The target is a CheW-like domain-containing protein from Bacillota.

Target sequence: MQVVVFKIGKEEYGVDIQRVQEIVLDQKRTKLPNFAEYMEGVINLRGIIIPVLNLAIKFNLVAGEDAKSTRLIVLNLEDDKKIAIIADEVTEVLTITEQEIENIDNFTQTTNKHCISGIAKLKDKLVILLEVGSIVDAEELPKIDLELLESKTAK

Starting minibinder sequence: QSLYREYTLKEKVDIAKENGVIPKDLETWEDILEFLEDFEEKGYFKLLENPDVRDVVLNVFIRLLKEKAKEEKNQ

Predicted structure:
């Protein structure tokens, strides 16, 4: 499988390249009231309102410090829904073979809360593989009133 | 080279050529995709030290892979 590799803090993560729409520069979010701390708000990408998730907060990790390298990775979910995740850096694409993957989700897949599908064991590093469809439940995403958001983003 | 506006696929390829990543003599999307597939297989993306240029090249690769997948589904 091919994965887009990115960093949160010191750790490297991979998402299936087929679930990636694009990589964009970091940009200011429009904050939404009464959502979880990891919901940084929304962005307007070519007329599409996309929630931005802070996975460092969601996974209780330490974020990186280099703002120049920070990017948003726009991901396609089911039903034409999109999210963006915050990457401290997007570094490469890797082709990873089944032999390189330690599958850790045999029983934990049935527990539904873990979005880690496996760990790629490469010669000199580990890449934590994320299942994009499991990063967030649809119920956790904002049900967005476009008229309200347009009035806030006009500033 | 401005990275704050959206670029078309062609503009992104032109940026990658101007930065010496994609050979200037590649003229078709198929040739560019084949080059980038080899580039990925050789592990060369991580050698692109400028993150803005790396993003452009990554986005070209992502887009071309998706366009190829659409063509295969249509017939």
């Amino acid at each position: 499988m091919q994965v887009v590799v990115f960093k949160i803090g010191k750790e490297e993560y991979g998402v299936d390249i087929q679930r990636v729409q694009e990589i964009v520069l970091d940009q200011k979010r429009t904050k939404l009231p009464n959502f979880a701390e990891y919901m940084e708000g929304v962005i307007n990408l070519r007329g599409i309102i996309i929630p931005v998730l802070n996975l460092a907060i969601k996974f209780n990790l330490v974020a990186g410090e280099d703002a120049k390298s920070t990017r948003l990775i726009v991901l396609n979910l089911e039903d034409d829904k999109k999210i963006a995740i915050i990457a401290d850096e997007v570094t490469e694409v890797l082709t990873i073979t089944e032999q390189e993957i330690e599958n850790i989700d045999n029983f934990t897949q049935t527990t539904n809360k873990h979005c880690i599908s496996g760990i790629a064991k490469l010669k000199d590093k580990l890449v934590i593989l994320l299942e994009v469809g499991s990063i967030v439940d649809a119920e956790e995403l904002p049900k967005i009133d476009l008229e309200l958001l347009e009035s806030k983003t006009a500033k | 080279q401005s990275l704050y506006r959206e670029y078309t696929l062609k503009e992104k390829v032109d940026i990658a050529k101007e930065n010496g990543v994609i050979p200037k003599d590649l003229e078709t999307w198929e040739d560019i995709l084949e080059f980038l597939e080899d580039f990925e297989e050789k592990g060369y993306f991580k050698l692109l030290e400028n993150p803005d240029v790396r993003d452009v090249v990554l986005n070209v690769f992502i887009r071309l892979l998706k366009e190829k997948a659409k063509e295969e589904k249509n017939q």

All structures and binding changes here are computed predictions, not measurements.

Is any binding benefit predicted from the binder mutation N59K? None; it is a large predicted liability compared with the starting design. Asn59, in the binder's third helix, rests against target Ile23 and hydrogen-bonds to its backbone. With lysine there, the binder cannot be placed reliably. A short, neutral amide probably suits this backbone contact better than a long, charged side chain.

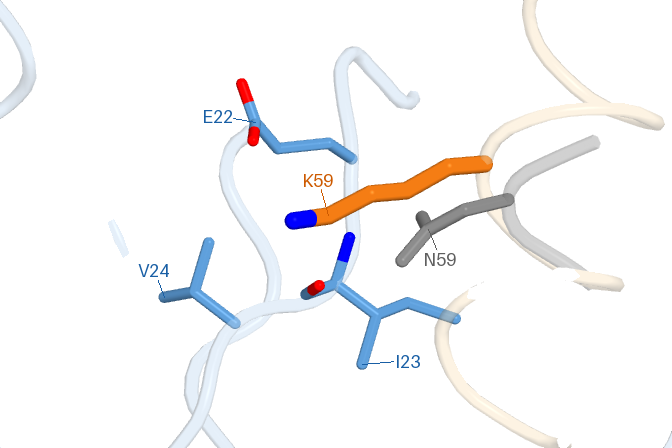
N59K laid onto the earlier pose near target Glu22, Ile23 and Val24, with the old side chain gray, the new one orange and target residues blue. The close-ups each come from a single predicted structure, whose polar contacts are dashed; the discussion ignores those that don't recur across predictions.

What is the expected affinity change for the design with F45H, D52P and L65M? A large decrease. In the starting binder, Phe45 lies against target Glu92, Asp52 forms a salt bridge with target Arg71, and Leu65 grazes target Gln2 and Ile17. The new design has no dependable modelled position. Losing the charge pair may matter, but the three effects cannot be separated.

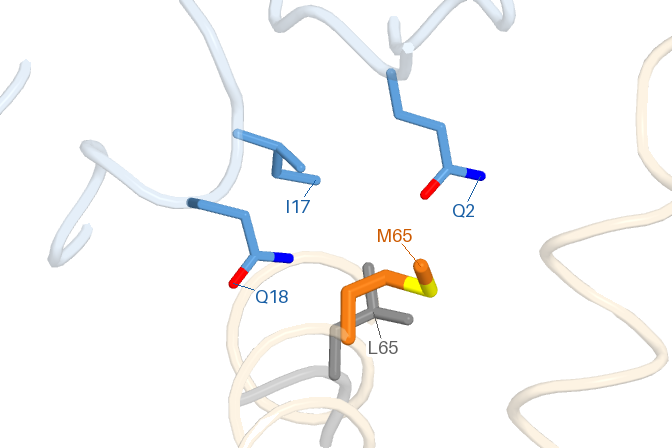
L65M beside target Gln2, Ile17 and Gln18.

What's the predicted binding verdict on Y4H, F61L and I62L together? Unfavorable: much weaker predicted binding. Binder Tyr4 only brushes target Leu25, whereas Phe61 meets target Val93 and Ile62 nestles among target Ile17, Val20 and Ile23. Where the mutated binder sits is uncertain. Both leucines remain hydrophobic, so shape may matter here, although Y4H could also contribute.

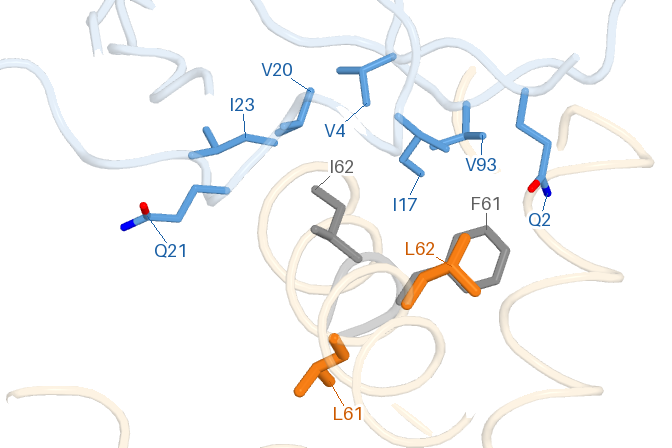
I62L and F61L laid onto the earlier pose near target Ile17, Val20, Ile23 and Val93.

Might the design with R54T, N59R and I62Y be expected to bind more poorly? Yes, far poorer binding is expected, and no trustworthy pose emerges. Binder Arg54 originally pairs with target Glu89, touches Thr91 and hydrogen-bonds to the Val90 backbone; threonine lacks its reach and charge. The other mutations enlarge two side chains that meet target Ile23. Any of the three could be responsible.

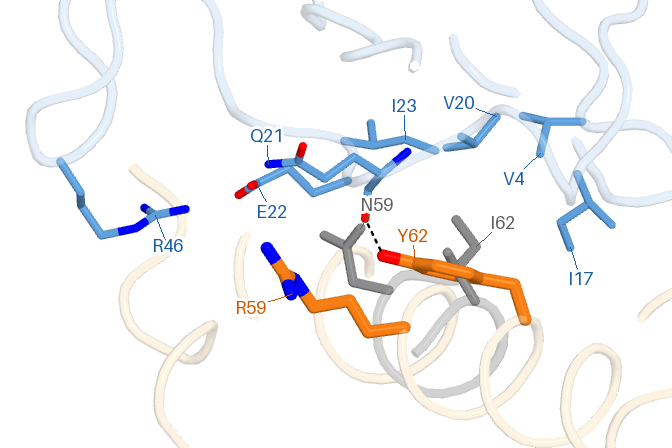
I62Y and N59R near target Ile17, Val20, Glu22 and Ile23.

Does E40H bring any predicted binding benefit? No, it is a large predicted liability. Glu40, in the binder's second helix, touches target Val93 and hydrogen-bonds to Gln2 and to Thr95, including its backbone. Histidine bonds to target Thr95 and the Val93 backbone while contacting Val93, Leu94 and Thr95. These contacts do not readily explain so large a drop; perhaps the ring fits awkwardly against this strand.

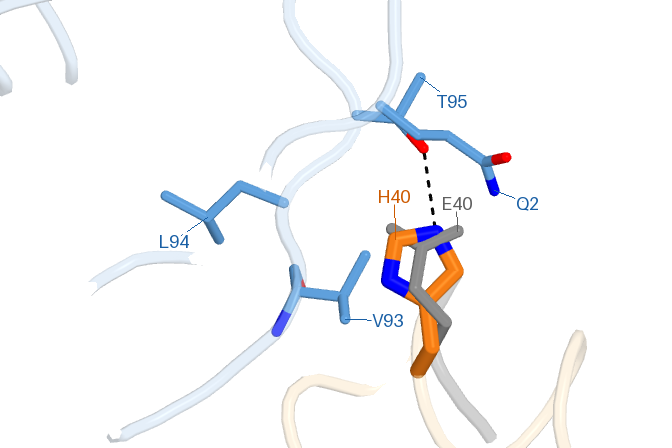
E40H with target Gln2, Val93, Leu94 and Thr95.

What affinity change is expected from K46H with F61Y? None to speak of, so the starting binder remains the best design so far. Binder His46 keeps the contact with target Glu92 and adds a hydrogen bond, while Tyr61 stays against target Val93 and bonds to Gln2. Packing also grows elsewhere along the binder's third helix. The new bonds may merely repay the cost of taking polar groups out of water.

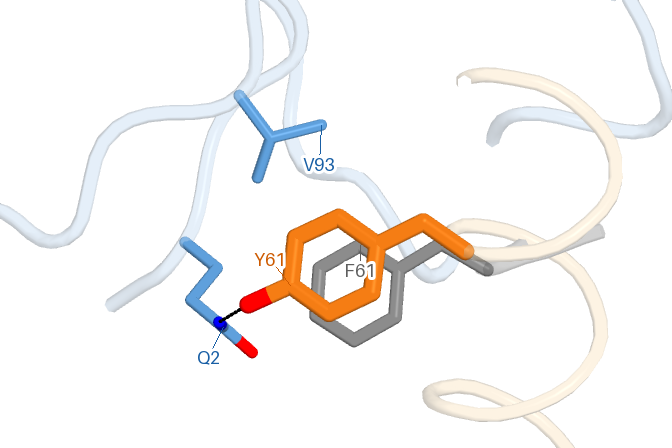
F61Y beside target Gln2 and Val93.

What's the modelled verdict on F45Y with N59Q? Unfavorable: binding is predicted to be far weaker. Binder Phe45 and Asn59 contact target Glu92 and Ile23, respectively, but their replacements leave the complex poorly defined. Glutamine keeps the amide and adds a carbon, which may spoil the backbone hydrogen bond, though tyrosine's extra hydroxyl cannot be cleared of blame.

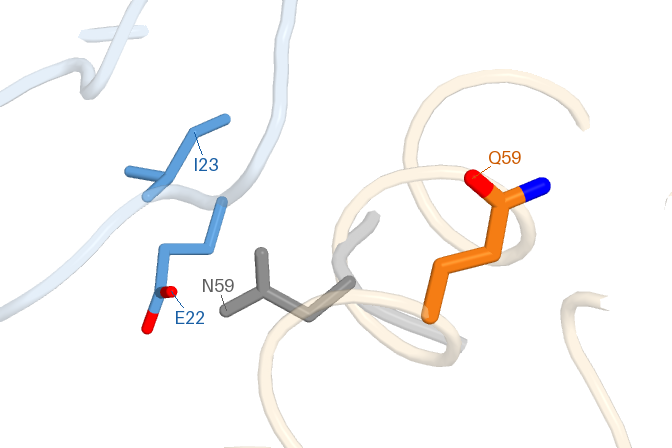
N59Q beside target Glu22 and Ile23.

Should the K46A design be expected to bind more poorly? No; predicted binding is similar, and the mutation is not kept. Lys46, in a binder loop, leans on target Glu92, while alanine only skims Thr91 and Glu92. The long side chain apparently contributes little in this setting.

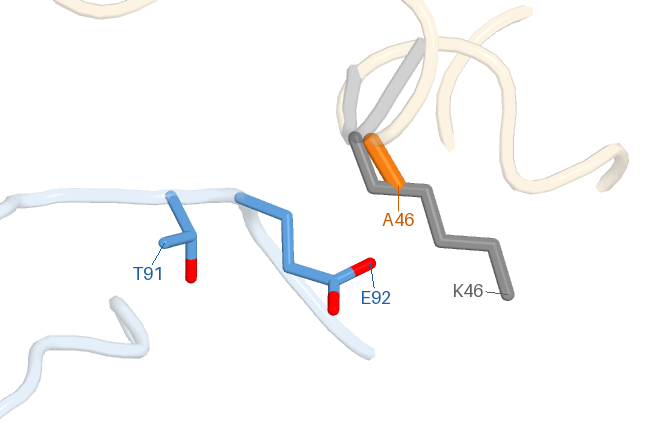
K46A near target Thr91 and Glu92.

Is there any computed binding benefit from L58M? Yes, a predicted benefit, making this the best design so far. In the binder's third helix, Leu58 contacts target Ile23 and Glu92; methionine keeps both and also reaches Val90. Its flexible, unbranched chain probably fits more snugly among these strand residues. Binder Phe45 also gains contact with target Val93, and binder Leu65 with target Ile17.

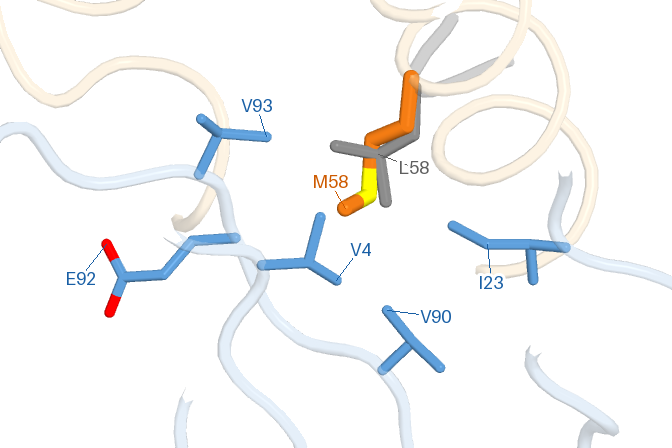
L58M among target Val4, Ile23, Val90, Glu92 and Val93.

What is the expected affinity change on adding E6N and K46A to the Met58 design? A decrease, so neither is kept. Glu6, in a binder loop, forms a salt bridge with target Arg46, which asparagine scarcely reaches. Binder Ala46 still contacts target Glu92, as lysine does. Since K46A alone made little difference earlier, the lost salt bridge is the likelier cause, even though Glu6 lies near the target's like-charged Glu22.

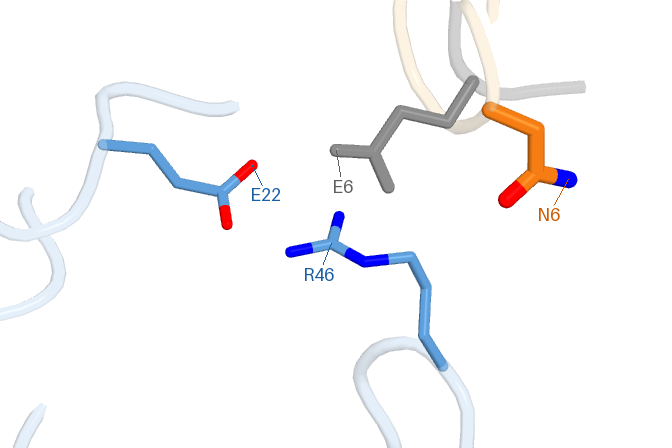
E6N near target Glu22 and Arg46.

What's the predicted binding verdict on E40A? Indifferent: no real change is predicted, and the Met58 design stands. Alanine gives up glutamate's side-chain hydrogen bonds to target Gln2 and Thr95, but stays against Val93 and bonds backbone to backbone with Thr95. Binder Glu41 also gains a backbone hydrogen bond to that threonine. These main-chain interactions may offset the losses.

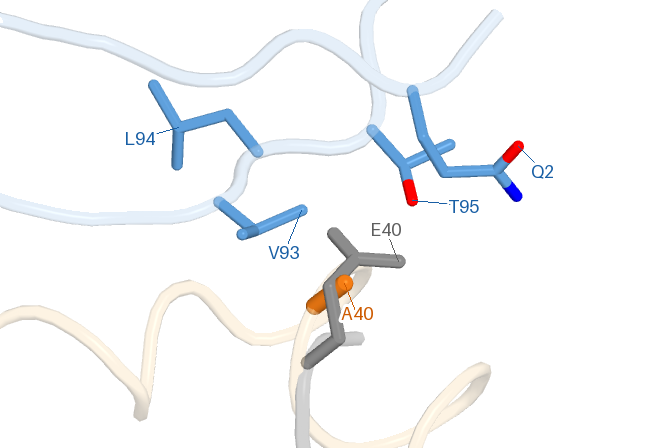
E40A with target Gln2, Val93, Leu94 and Thr95.

Might the design with R5D, L65K and A69K be expected to bind more poorly? No; it is predicted to bind better and becomes the best design so far. Binder Arg5 and Ala69 have no lasting target contacts. Asp5 now touches target Val24 and makes backbone-mediated hydrogen bonds with Leu25 and Arg46, while Lys69 reaches target Gln18. Binder position 65 trades packing against target Ile17 for a hydrogen bond to Gln2, which binder Glu37 and Phe61 also engage. Together these gains seem to outweigh the loss of binder Glu6's salt bridge, but no single mutation can be credited.

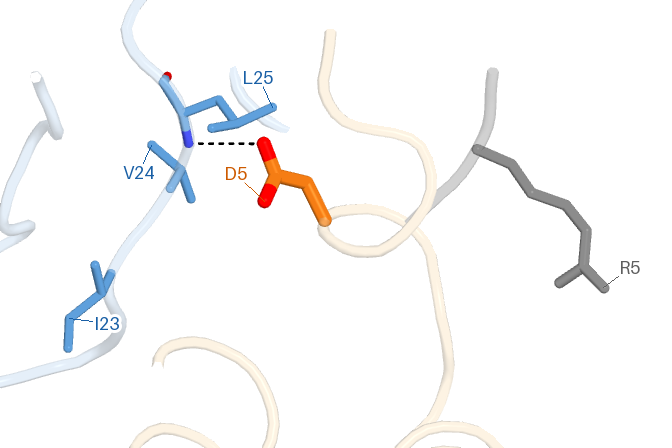
R5D near target Ile23, Val24 and Leu25, with the old binder laid onto the new pose.

Is any binding benefit predicted from E40A in this updated binder? No benefit and no harm are predicted, so Glu40 stays. A main-chain bond to target Thr95 again replaces the side-chain bonds to Gln2 and Thr95. Binder Met58 gains contact with target Val93, while packing against target Glu22, Val4 and Gln18 slips away, apparently an even exchange.

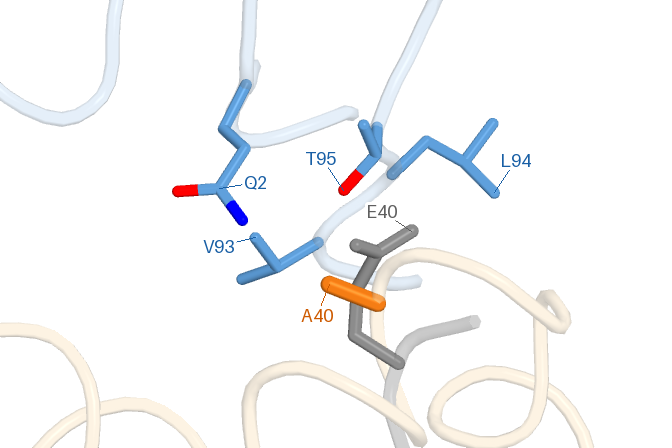
E40A beside target Gln2 and the strand residues Val93, Leu94 and Thr95.

What is the expected affinity change for D38E? None to speak of, and it is not carried forward. Neither aspartate nor glutamate at this spot in the binder's second helix makes sustained contact with the target, and the charge is unchanged, so the interface presumably feels little difference.

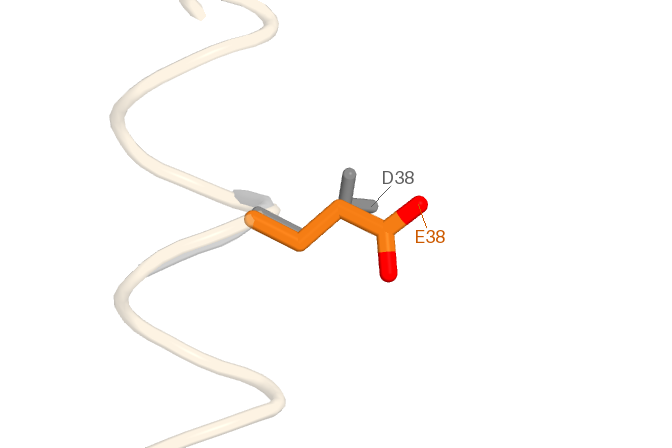
D38E, with no target residue close enough to be drawn.

What's the computed verdict on L3N with E40A? Favorable: stronger predicted binding, and both mutations are kept. Binder Asn3 settles against target Leu25, where Leu3 has no stable contact. Ala40 again swaps side-chain bonds for a backbone bond with target Thr95, while touching Val93 and Leu94. Binder Glu6 regains its salt bridge with target Arg46, and binder Lys46 forms one with target Asp124, although some packing elsewhere is lost. Because E40A alone is neutral in the same background, L3N probably makes the difference, by itself or with alanine's help.

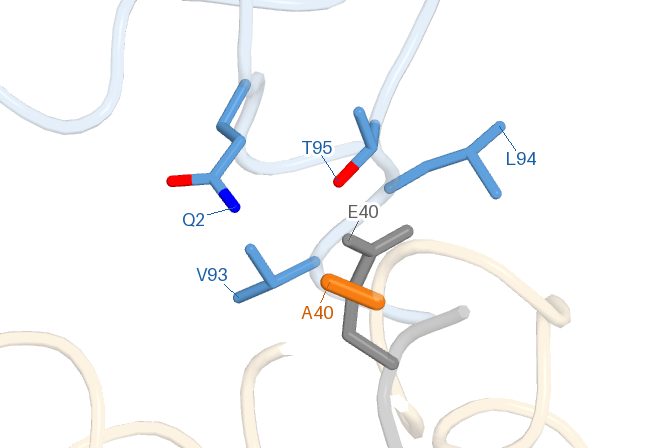
E40A shown against target Gln2, Val93, Leu94 and Thr95.

Might E41D, N59L and F61E together be expected to weaken binding? Yes, far poorer binding is expected than for the best design so far, and they are dropped. Beforehand, binder Glu41 touches target Thr95, Asn59 bonds to the target's Ile23 backbone, and Phe61 lies against target Gln2, Ile17 and Val93. Afterward, no convincing arrangement is found. Leucine's side chain cannot hydrogen-bond, and Glu61 would bring charge to a largely hydrophobic patch; both are plausible causes, though neither is isolated.

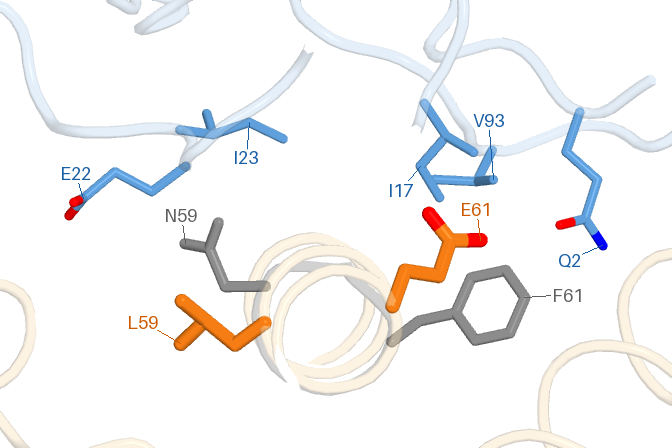
F61E and N59L laid onto the earlier pose near target Gln2, Ile17, Glu22, Ile23 and Val93.

The best design overall carries L3N, R5D, E40A, L58M, L65K and A69K. It is predicted to bind far better than the starting binder, with a confidently modelled interface.

Its sequence: QSNYDEYTLKEKVDIAKENGVIPKDLETWEDILEFLEDFAEKGYFKLLENPDVRDVVMNVFIRLKKEKKKEEKNQ

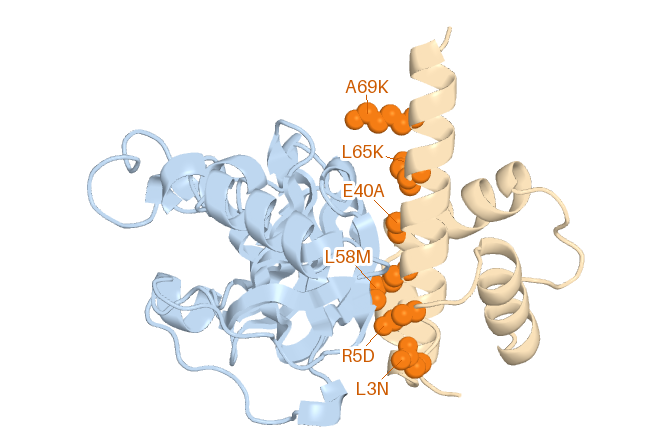
The whole final complex, with the target pale blue, the binder pale orange and side chains that differ from the start as orange spheres.

For this target, the predictions favor a binder whose third helix lays hydrophobic side chains over target Ile17, Val20, Ile23, Val90 and Val93: a flexible methionine at 58 and, on less direct evidence, an aromatic ring at 61 and isoleucine at 62. Among them, binder Asn59 supplies a short amide for the target's Ile23 backbone. Charge pairs surround this core in the model, with binder Asp52 and Asp55 facing target Arg71, binder Arg54 facing target Glu89, and binder Glu6 facing target Arg46.

At the edges, the predictions favor small polar residues at binder positions 3 and 5 near target Val24 and Leu25, and lysines at 65 and 69 reaching target Gln2 and Gln18, though these gains come in combinations. Binder position 40 accepts glutamate or alanine, and position 46 is tolerant. The predictions argue against histidine at 40, probably against removing the acid at 6 or placing one at 61, and most consistently against replacing Asn59, since every design that does so fares far worse.